Nanobody substitutions against a DUF2808 protein

The target is a DUF2808 domain-containing protein from Cyanophyceae: MPPLLTAILLAGIAAPAHSYELQLKNPEFHYFNAQGSHEVTTNIPLCKGDSYGWLIQLENPPSQLTWREEFRPSGERYEKVTNGIAARWNNSSWSGPSITTVQTVAPDDGWLSYIRPINPNMSPGFYRIDVYVGESVAHFRIELLSCG

The starting nanobody, numbered sequentially along its chain, is: QVQLVESGGGLVQAGDSLRLSCAASGRTSSIVATAWFRQAPGKEREFVAAIFKHFNRPYYADSVRGRFTISKDNAKNTVNLRMNSLKSEDTAIYYCAANVDRMSGDDQGESAYDYWGQGTQVTVSS

The two are predicted to dock like this:
Amino acid sequence: MPPLLTAILLAGIAAPAHSYELQLKNPEFHYFNAQGSHEVTTNIPLCKGDSYGWLIQLENPPSQLTWREEFRPSGERYEKVTNGIAARWNNSSWSGPSITTVQTVAPDDGWLSYIRPINPNMSPGFYRIDVYVGESVAHFRIELLSCG
Amino acid sequence: QVQLVESGGGLVQAGDSLRLSCAASGRTSSIVATAWFRQAPGKEREFVAAIFKHFNRPYYADSVRGRFTISKDNAKNTVNLRMNSLKSEDTAIYYCAANVDRMSGDDQGESAYDYWGQGTQVTVSS
């Protein structure tokens, strides 16, 4: 029994009903070409001007919620992430090899999404992105590739 | 199948604003991407802006970023292009285009779009 679900529910938090009612489904990862096309993929070329990000559907979404993204190198092929991150976007911060982003949003018809521009100075390699919505989490494993 | 009809084109002065609309009909729930392209006389058709289903961050060509805004109105099944600070080089026929399938990494630019409108002329005089 996850104590977090029970404890949060019993605490009567006035914010949305937390994680025990938030079912994450249909997670997808996308790459966006600056020429107007996109691809559902976890293989992301580090081409300046392009973007990438995730899309997650919520079952029974609240009117407003906070999600947290942890973006870090894979344990098997670690590379320094912050050397390639030139700009802070929105509520992102750096802590060791991990980049944390936090946003409070109203879901778009039950969907959450987040897109970031390519930073071509990031090291190619394997990365993990974990998206927490309450006690629920979606996991993405991606590969950043040299442009070309 | 999907039908697209553009409207809002016309003759304006440099520095003016203009709003284009793209009304979609048919199986509009299957649209996964809507974009604007433009073609100036003697030039190839070029990408202007795109919006993707369920994503709230549109894409813009460098030449229009900061001046143009693409947005969608799901209730009216329309995608709009607000064009501010128009320049003579924005003169072109503007086309609305839609894709109803997932795009592959091999599809680039206009080849990624299945349905096209007839176009609407925008002329910016100095």

Nothing here is measured; all structures and outcomes are computed predictions.

Problem: What does F55V, in the binder's CDR2, do to the starting design, our baseline?

Solution: The mutant ranks lower and is dropped. Phe55 rests against the target's His30, Phe32, Trp54, Leu55, Ser113 and Ile115, whereas with valine the binder cannot be placed reliably. A short, branched side chain probably covers too little of this largely hydrophobic patch.

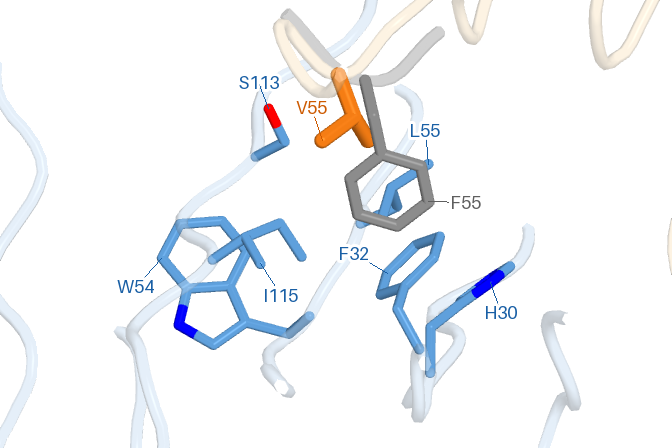
F55V is shown with the old side chain in gray, the new in orange, and target His30, Phe32, Trp54, Leu55, Ser113 and Ile115 in blue. Only one of the repeated predictions is pictured each time, with dashes for its possible hydrogen bonds; the text follows the consensus of the predictions, so the two can differ.

Problem: How does R102L+S104A, which makes CDR3 less polar, compare?

Solution: It ranks lower, so the baseline stays. Arg102 forms a salt bridge with target Glu28 and leans on Val40, while Ser104 only grazes target Glu39. The mutant's pose is uncertain. Losing the charge pair is a plausible cause, though the two substitutions cannot be separated.

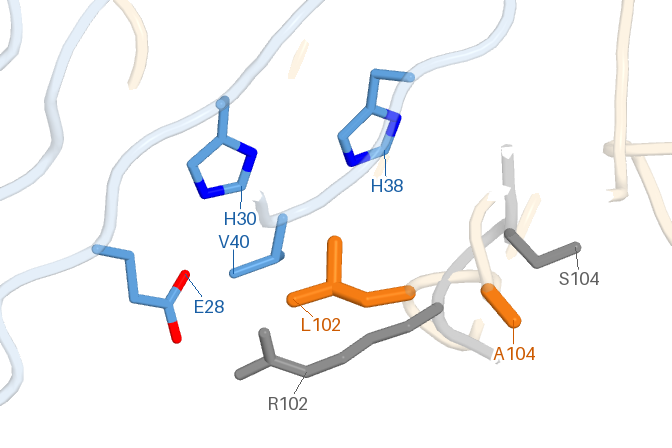
R102L+S104A appears with target Glu28, His30, His38 and Val40.

Problem: What happens when V32F puts an aromatic ring into CDR1?

Solution: The ranking hardly moves, and valine is retained. Val32 has no stable partner, while the new ring meets target His30 and His38. CDR2 gains hydrogen bonds to target Ser113 and Ile115 but loses packing against Ser37, Leu55 and Ile115, so the changes may cancel.

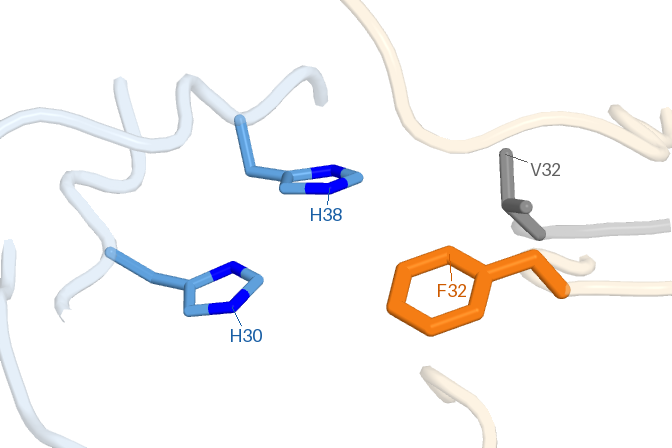
V32F is drawn beside target His30 and His38.

Problem: Does the extra methyl group of S104T, in CDR3, matter?

Solution: This mutant ranks about level and is not kept. A faint contact with target Glu39 gives way to one with His38, and the binder shifts. His54 gains a backbone hydrogen bond to target Ser113, and Arg57 reaches target Phe32 and Ser51. In an apparently even trade, framework Phe47 leaves target Gln35 and Gly36, and Phe52 leaves target Ser37.

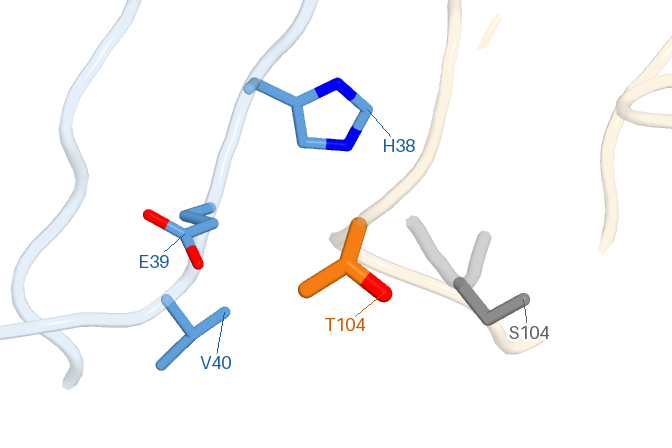
S104T is shown near target His38, Glu39 and Val40, with the old binder laid onto the new pose.

Problem: A50S adds a hydroxyl group in CDR2. Which way does the ranking go?

Solution: The mutant ranks higher and becomes the baseline. Ala50 brushes target Gly36, while Ser50 holds no lasting contact. The binder repositions, so that His54 and Arg57 hydrogen-bond to target Ser113 and Ser51, respectively, and Tyr59 settles against target Gly36. Phe47 lets go of target Gln35 and Gly36, and Phe52 of Ser37. The benefit seems indirect, but S104T causes similar changes without a gain, so the contacts do not fully explain it.

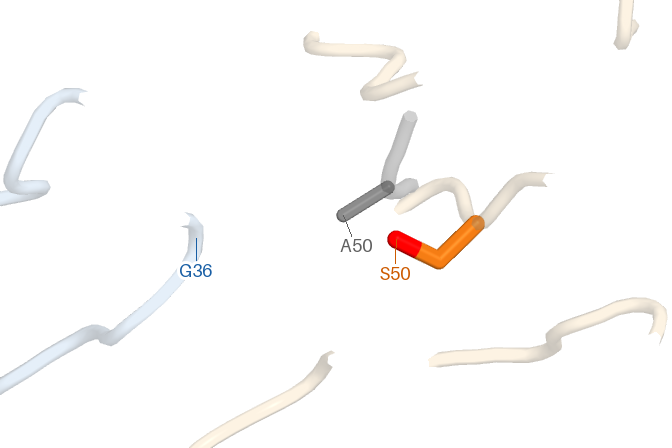
A50S appears next to target Gly36.

Problem: With Ser50 in place, what should we expect from R102G+D106T in CDR3?

Solution: It ranks far lower and is discarded. In the baseline, Arg102 pairs with target Glu28 and Asp106 skims target Gly36 and Ser37; the mutant has no dependable pose. Glycine removes the salt bridge and may loosen the loop, although threonine could share the blame.

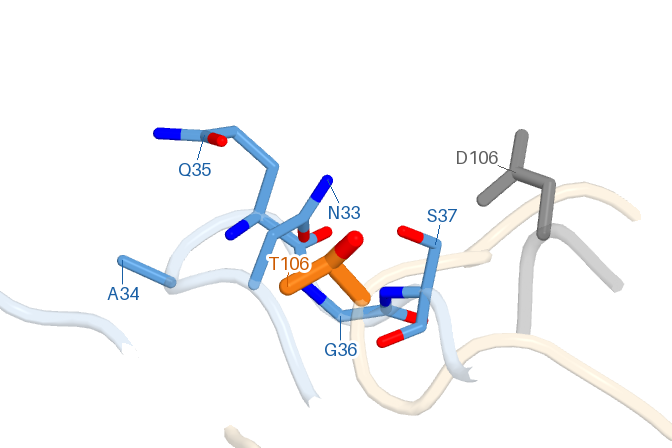
D106T is shown along target Asn33 to Ser37, with the mutant laid onto the earlier design's pose.

Problem: How does V32F in CDR1 fare on the baseline carrying A50S?

Solution: Here it ranks far lower, and Val32 stays. Valine lightly touches target His38, but with phenylalanine no convincing complex emerges. Perhaps the repositioned binder accommodates the ring less easily, though the contacts do not show why.

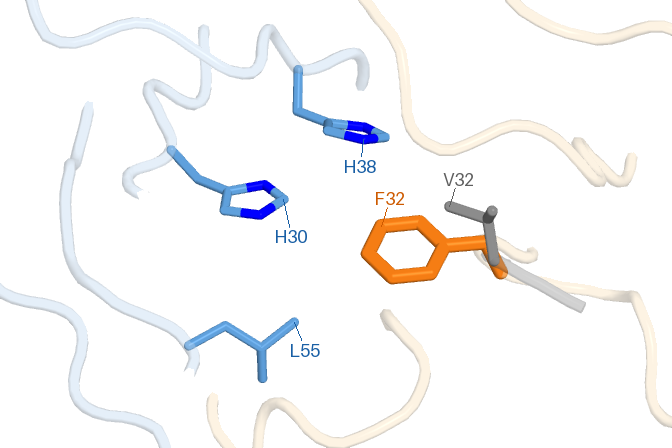
V32F is drawn with target His30, His38 and Leu55.

Problem: What follows when N99H+G105T enlarges two CDR3 residues?

Solution: A far lower ranking follows, leaving the baseline unchanged. Asn99 just reaches target His38, and Gly105 hydrogen-bonds to that residue, backbone to backbone. The mutant's placement is unreliable. Such a close approach of main chains may leave no room for threonine, but the histidine's effect is not separately known.

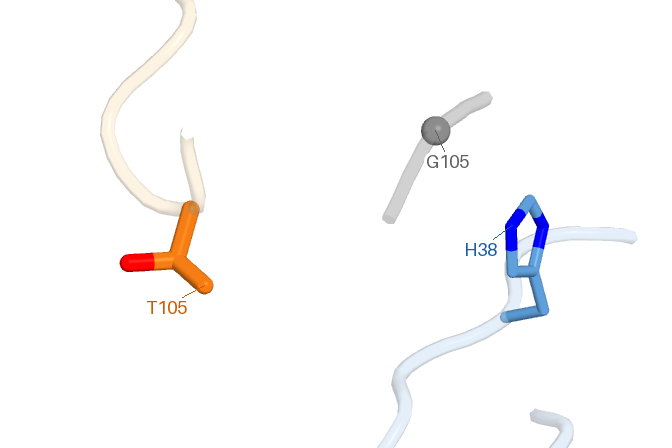
G105T is shown by target His38, with the mutant laid onto the earlier design's pose.

Problem: Where does R102N+Q108Y, also in CDR3, land?

Solution: It ranks far lower and is set aside. Arg102 supplies the salt bridge to target Glu28, and Gln108 a hydrogen bond to the backbone of target Gln35. With both replaced, the prediction finds no trustworthy arrangement. Asparagine lacks arginine's charge and reach, and tyrosine is bulkier than glutamine, so either could be responsible.

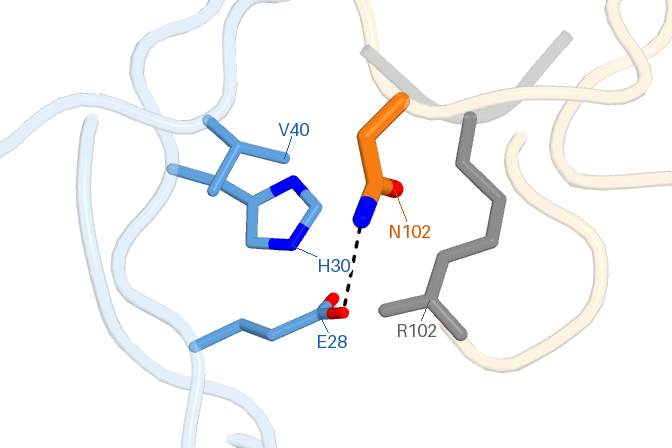
R102N appears with target Glu28, His30 and Val40.

Problem: F55L+Y59L exchanges two CDR2 rings for leucines. What is the result?

Solution: The pair ranks lower and is not adopted. Leu55 keeps target Phe32, Leu55 and Ile115 but misses His30, Trp54 and Ser113. Leu59 lies against target Gly36, as tyrosine does. Nearby, His54 loses target Leu55 and Ser113, and Arg57 loses its packing on target Ile115. Taken with F55V, this suggests that position 55 needs a ring's breadth as well as hydrophobicity, though Y59L may contribute.

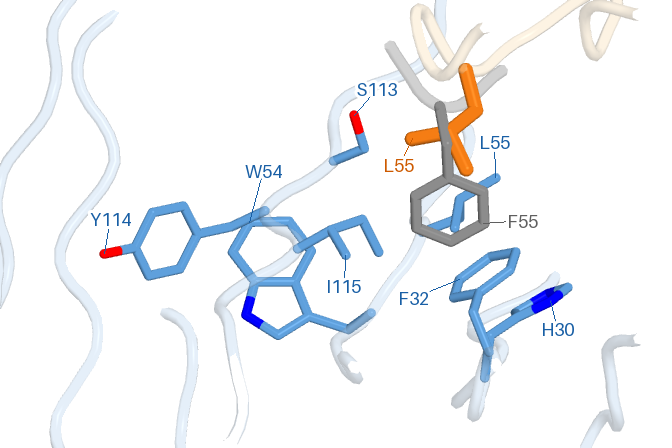
F55L is shown among target His30, Phe32, Trp54, Leu55, Ser113, Tyr114 and Ile115.

Problem: What about K53R+D107V, which swaps one basic residue for another in CDR2 and removes an acid from CDR3?

Solution: This mutant ranks higher, and both substitutions join the baseline. Lys53 scarcely meets target Asp108, whereas Arg53 forms a salt bridge with Asp109. Val107 preserves the backbone hydrogen bond to target Gly36 and adds packing there, giving up aspartate's contacts with target His38. Met103 also loses its backbone bond to target Val40. The new charge pair, the new packing or both may outweigh these losses.

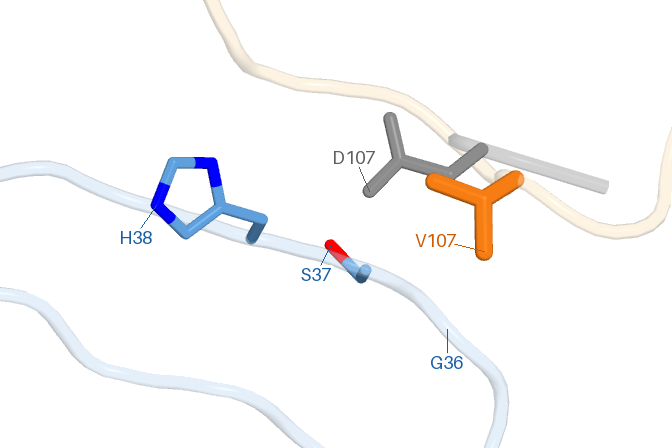
D107V is drawn beside target Gly36, Ser37 and His38.

Problem: How does this baseline respond to F52L+S104A, in CDR2 and CDR3?

Solution: The mutant ranks lower, so neither substitution is kept. Phe52 spans target Phe32 and His38, but leucine reaches only the former, and Tyr59 loses its hydrogen bond to the backbone of target Asn33. Position 104 grazes target His38 either way, making the lost ring the likelier, though unproven, cause.

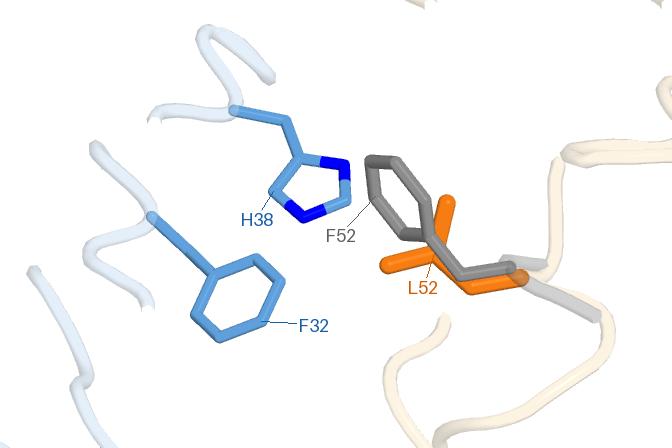
F52L appears with target Phe32 and His38.

Problem: What comes of shortening a CDR3 side chain with M103V?

Solution: The ranking is essentially unchanged, and methionine remains. Met103 makes only glancing contact with target His38 and Glu39, and valine with His38 alone. This side chain seems to contribute little here.

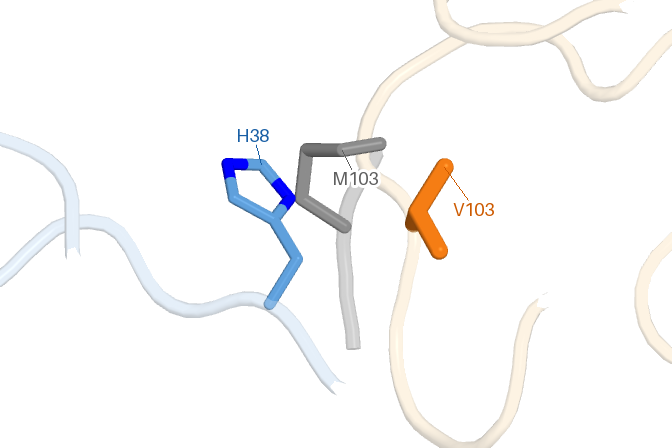
M103V is shown near target His38.

Problem: What does V32F in CDR1 do alongside A50S+K53R+D107V?

Solution: Now it ranks far higher and is carried forward. Where valine has no steady partner, the ring lies against target His30 and His38. Arg53 switches its salt bridge from target Asp109 to Asp108, and Phe55 trades target Leu55 for Tyr114 and Ile115. The ring meets the same histidines when added to the starting design, without benefit, so the gain probably depends on how the surrounding loops settle with it.

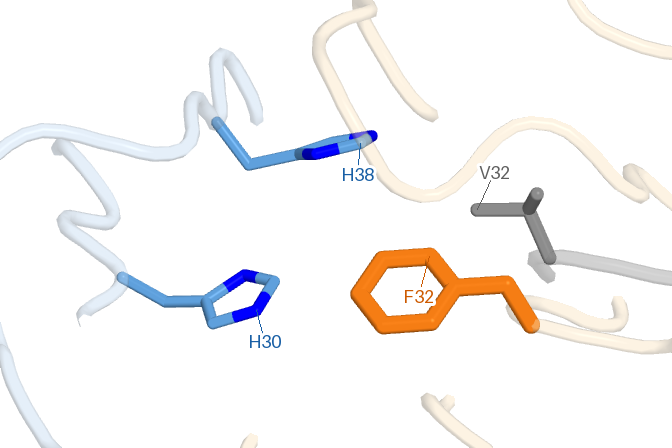
V32F is shown with target His30 and His38.

Problem: How does R57V, a small hydrophobic side chain in place of a long charged one in CDR2, turn out?

Solution: It ranks far lower, and Arg57 stays. Arginine hydrogen-bonds to the backbone of target Gly49 and rests on Ile115. Valine contacts target Phe32 and Ile115 but cannot make that bond. Meanwhile Arg53 returns from target Asp108 to Asp109, and Phe55 from target Tyr114 to Leu55, suggesting that Arg57 helps hold CDR2 in position.

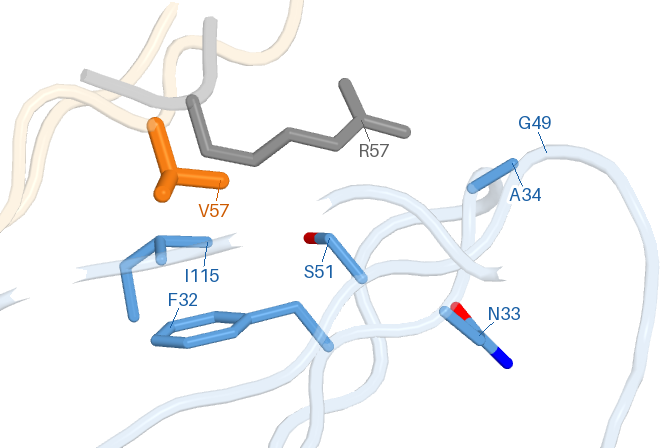
R57V appears with target Phe32, Asn33, Ala34, Gly49, Ser51 and Ile115.

The best design overall carries V32F+A50S+K53R+D107V, ranks far higher than the start and has a confidently predicted interface.

Its sequence is: QVQLVESGGGLVQAGDSLRLSCAASGRTSSIFATAWFRQAPGKEREFVASIFRHFNRPYYADSVRGRFTISKDNAKNTVNLRMNSLKSEDTAIYYCAANVDRMSGDVQGESAYDYWGQGTQVTVSS

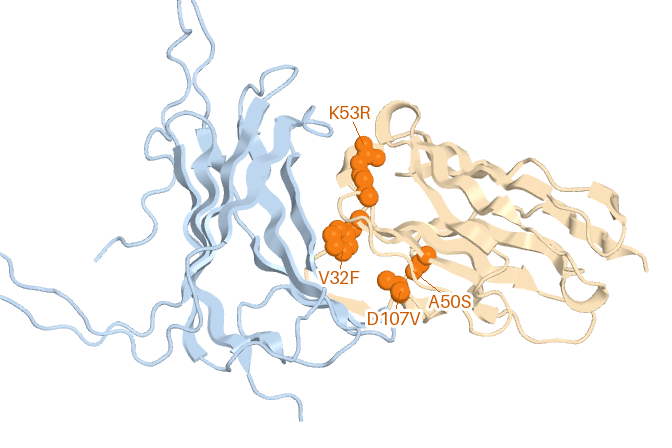
The final complex shows the target in pale blue, the binder in pale orange and the side chains that differ from the start as orange spheres.

What, then, does this target want? The predictions favor an aromatic CDR2 against its strands, with Phe55 over the patch around target Phe32, Trp54 and Ile115, and Phe52 across target Phe32 and His38. Beside them, His54 covers target Leu55 and Trp111, and Tyr59 follows target Asn33 to Gly36. They also favor long, basic side chains: Arg57 reaching the backbone of target Gly49, and Arg53 and Arg102 pairing with target Asp108 and Glu28, although those two positions are only ever changed together with others.

In CDR3, the favored design bonds through its backbone at Met103, Gly105 and Val107 to target Val40, His38 and Gly36, while positions 103 and 104 tolerate the modest single substitutions tried. Serine is preferred at binder position 50. Phenylalanine at binder position 32 helps only once the other retained substitutions are present, so a substitution rejected on one baseline can deserve another look. The predictions argue against shrinking the rings at 55 and probably 52, against shortening Arg57 and, on the evidence of paired substitutions, against removing the charge at 102 or enlarging Gly105.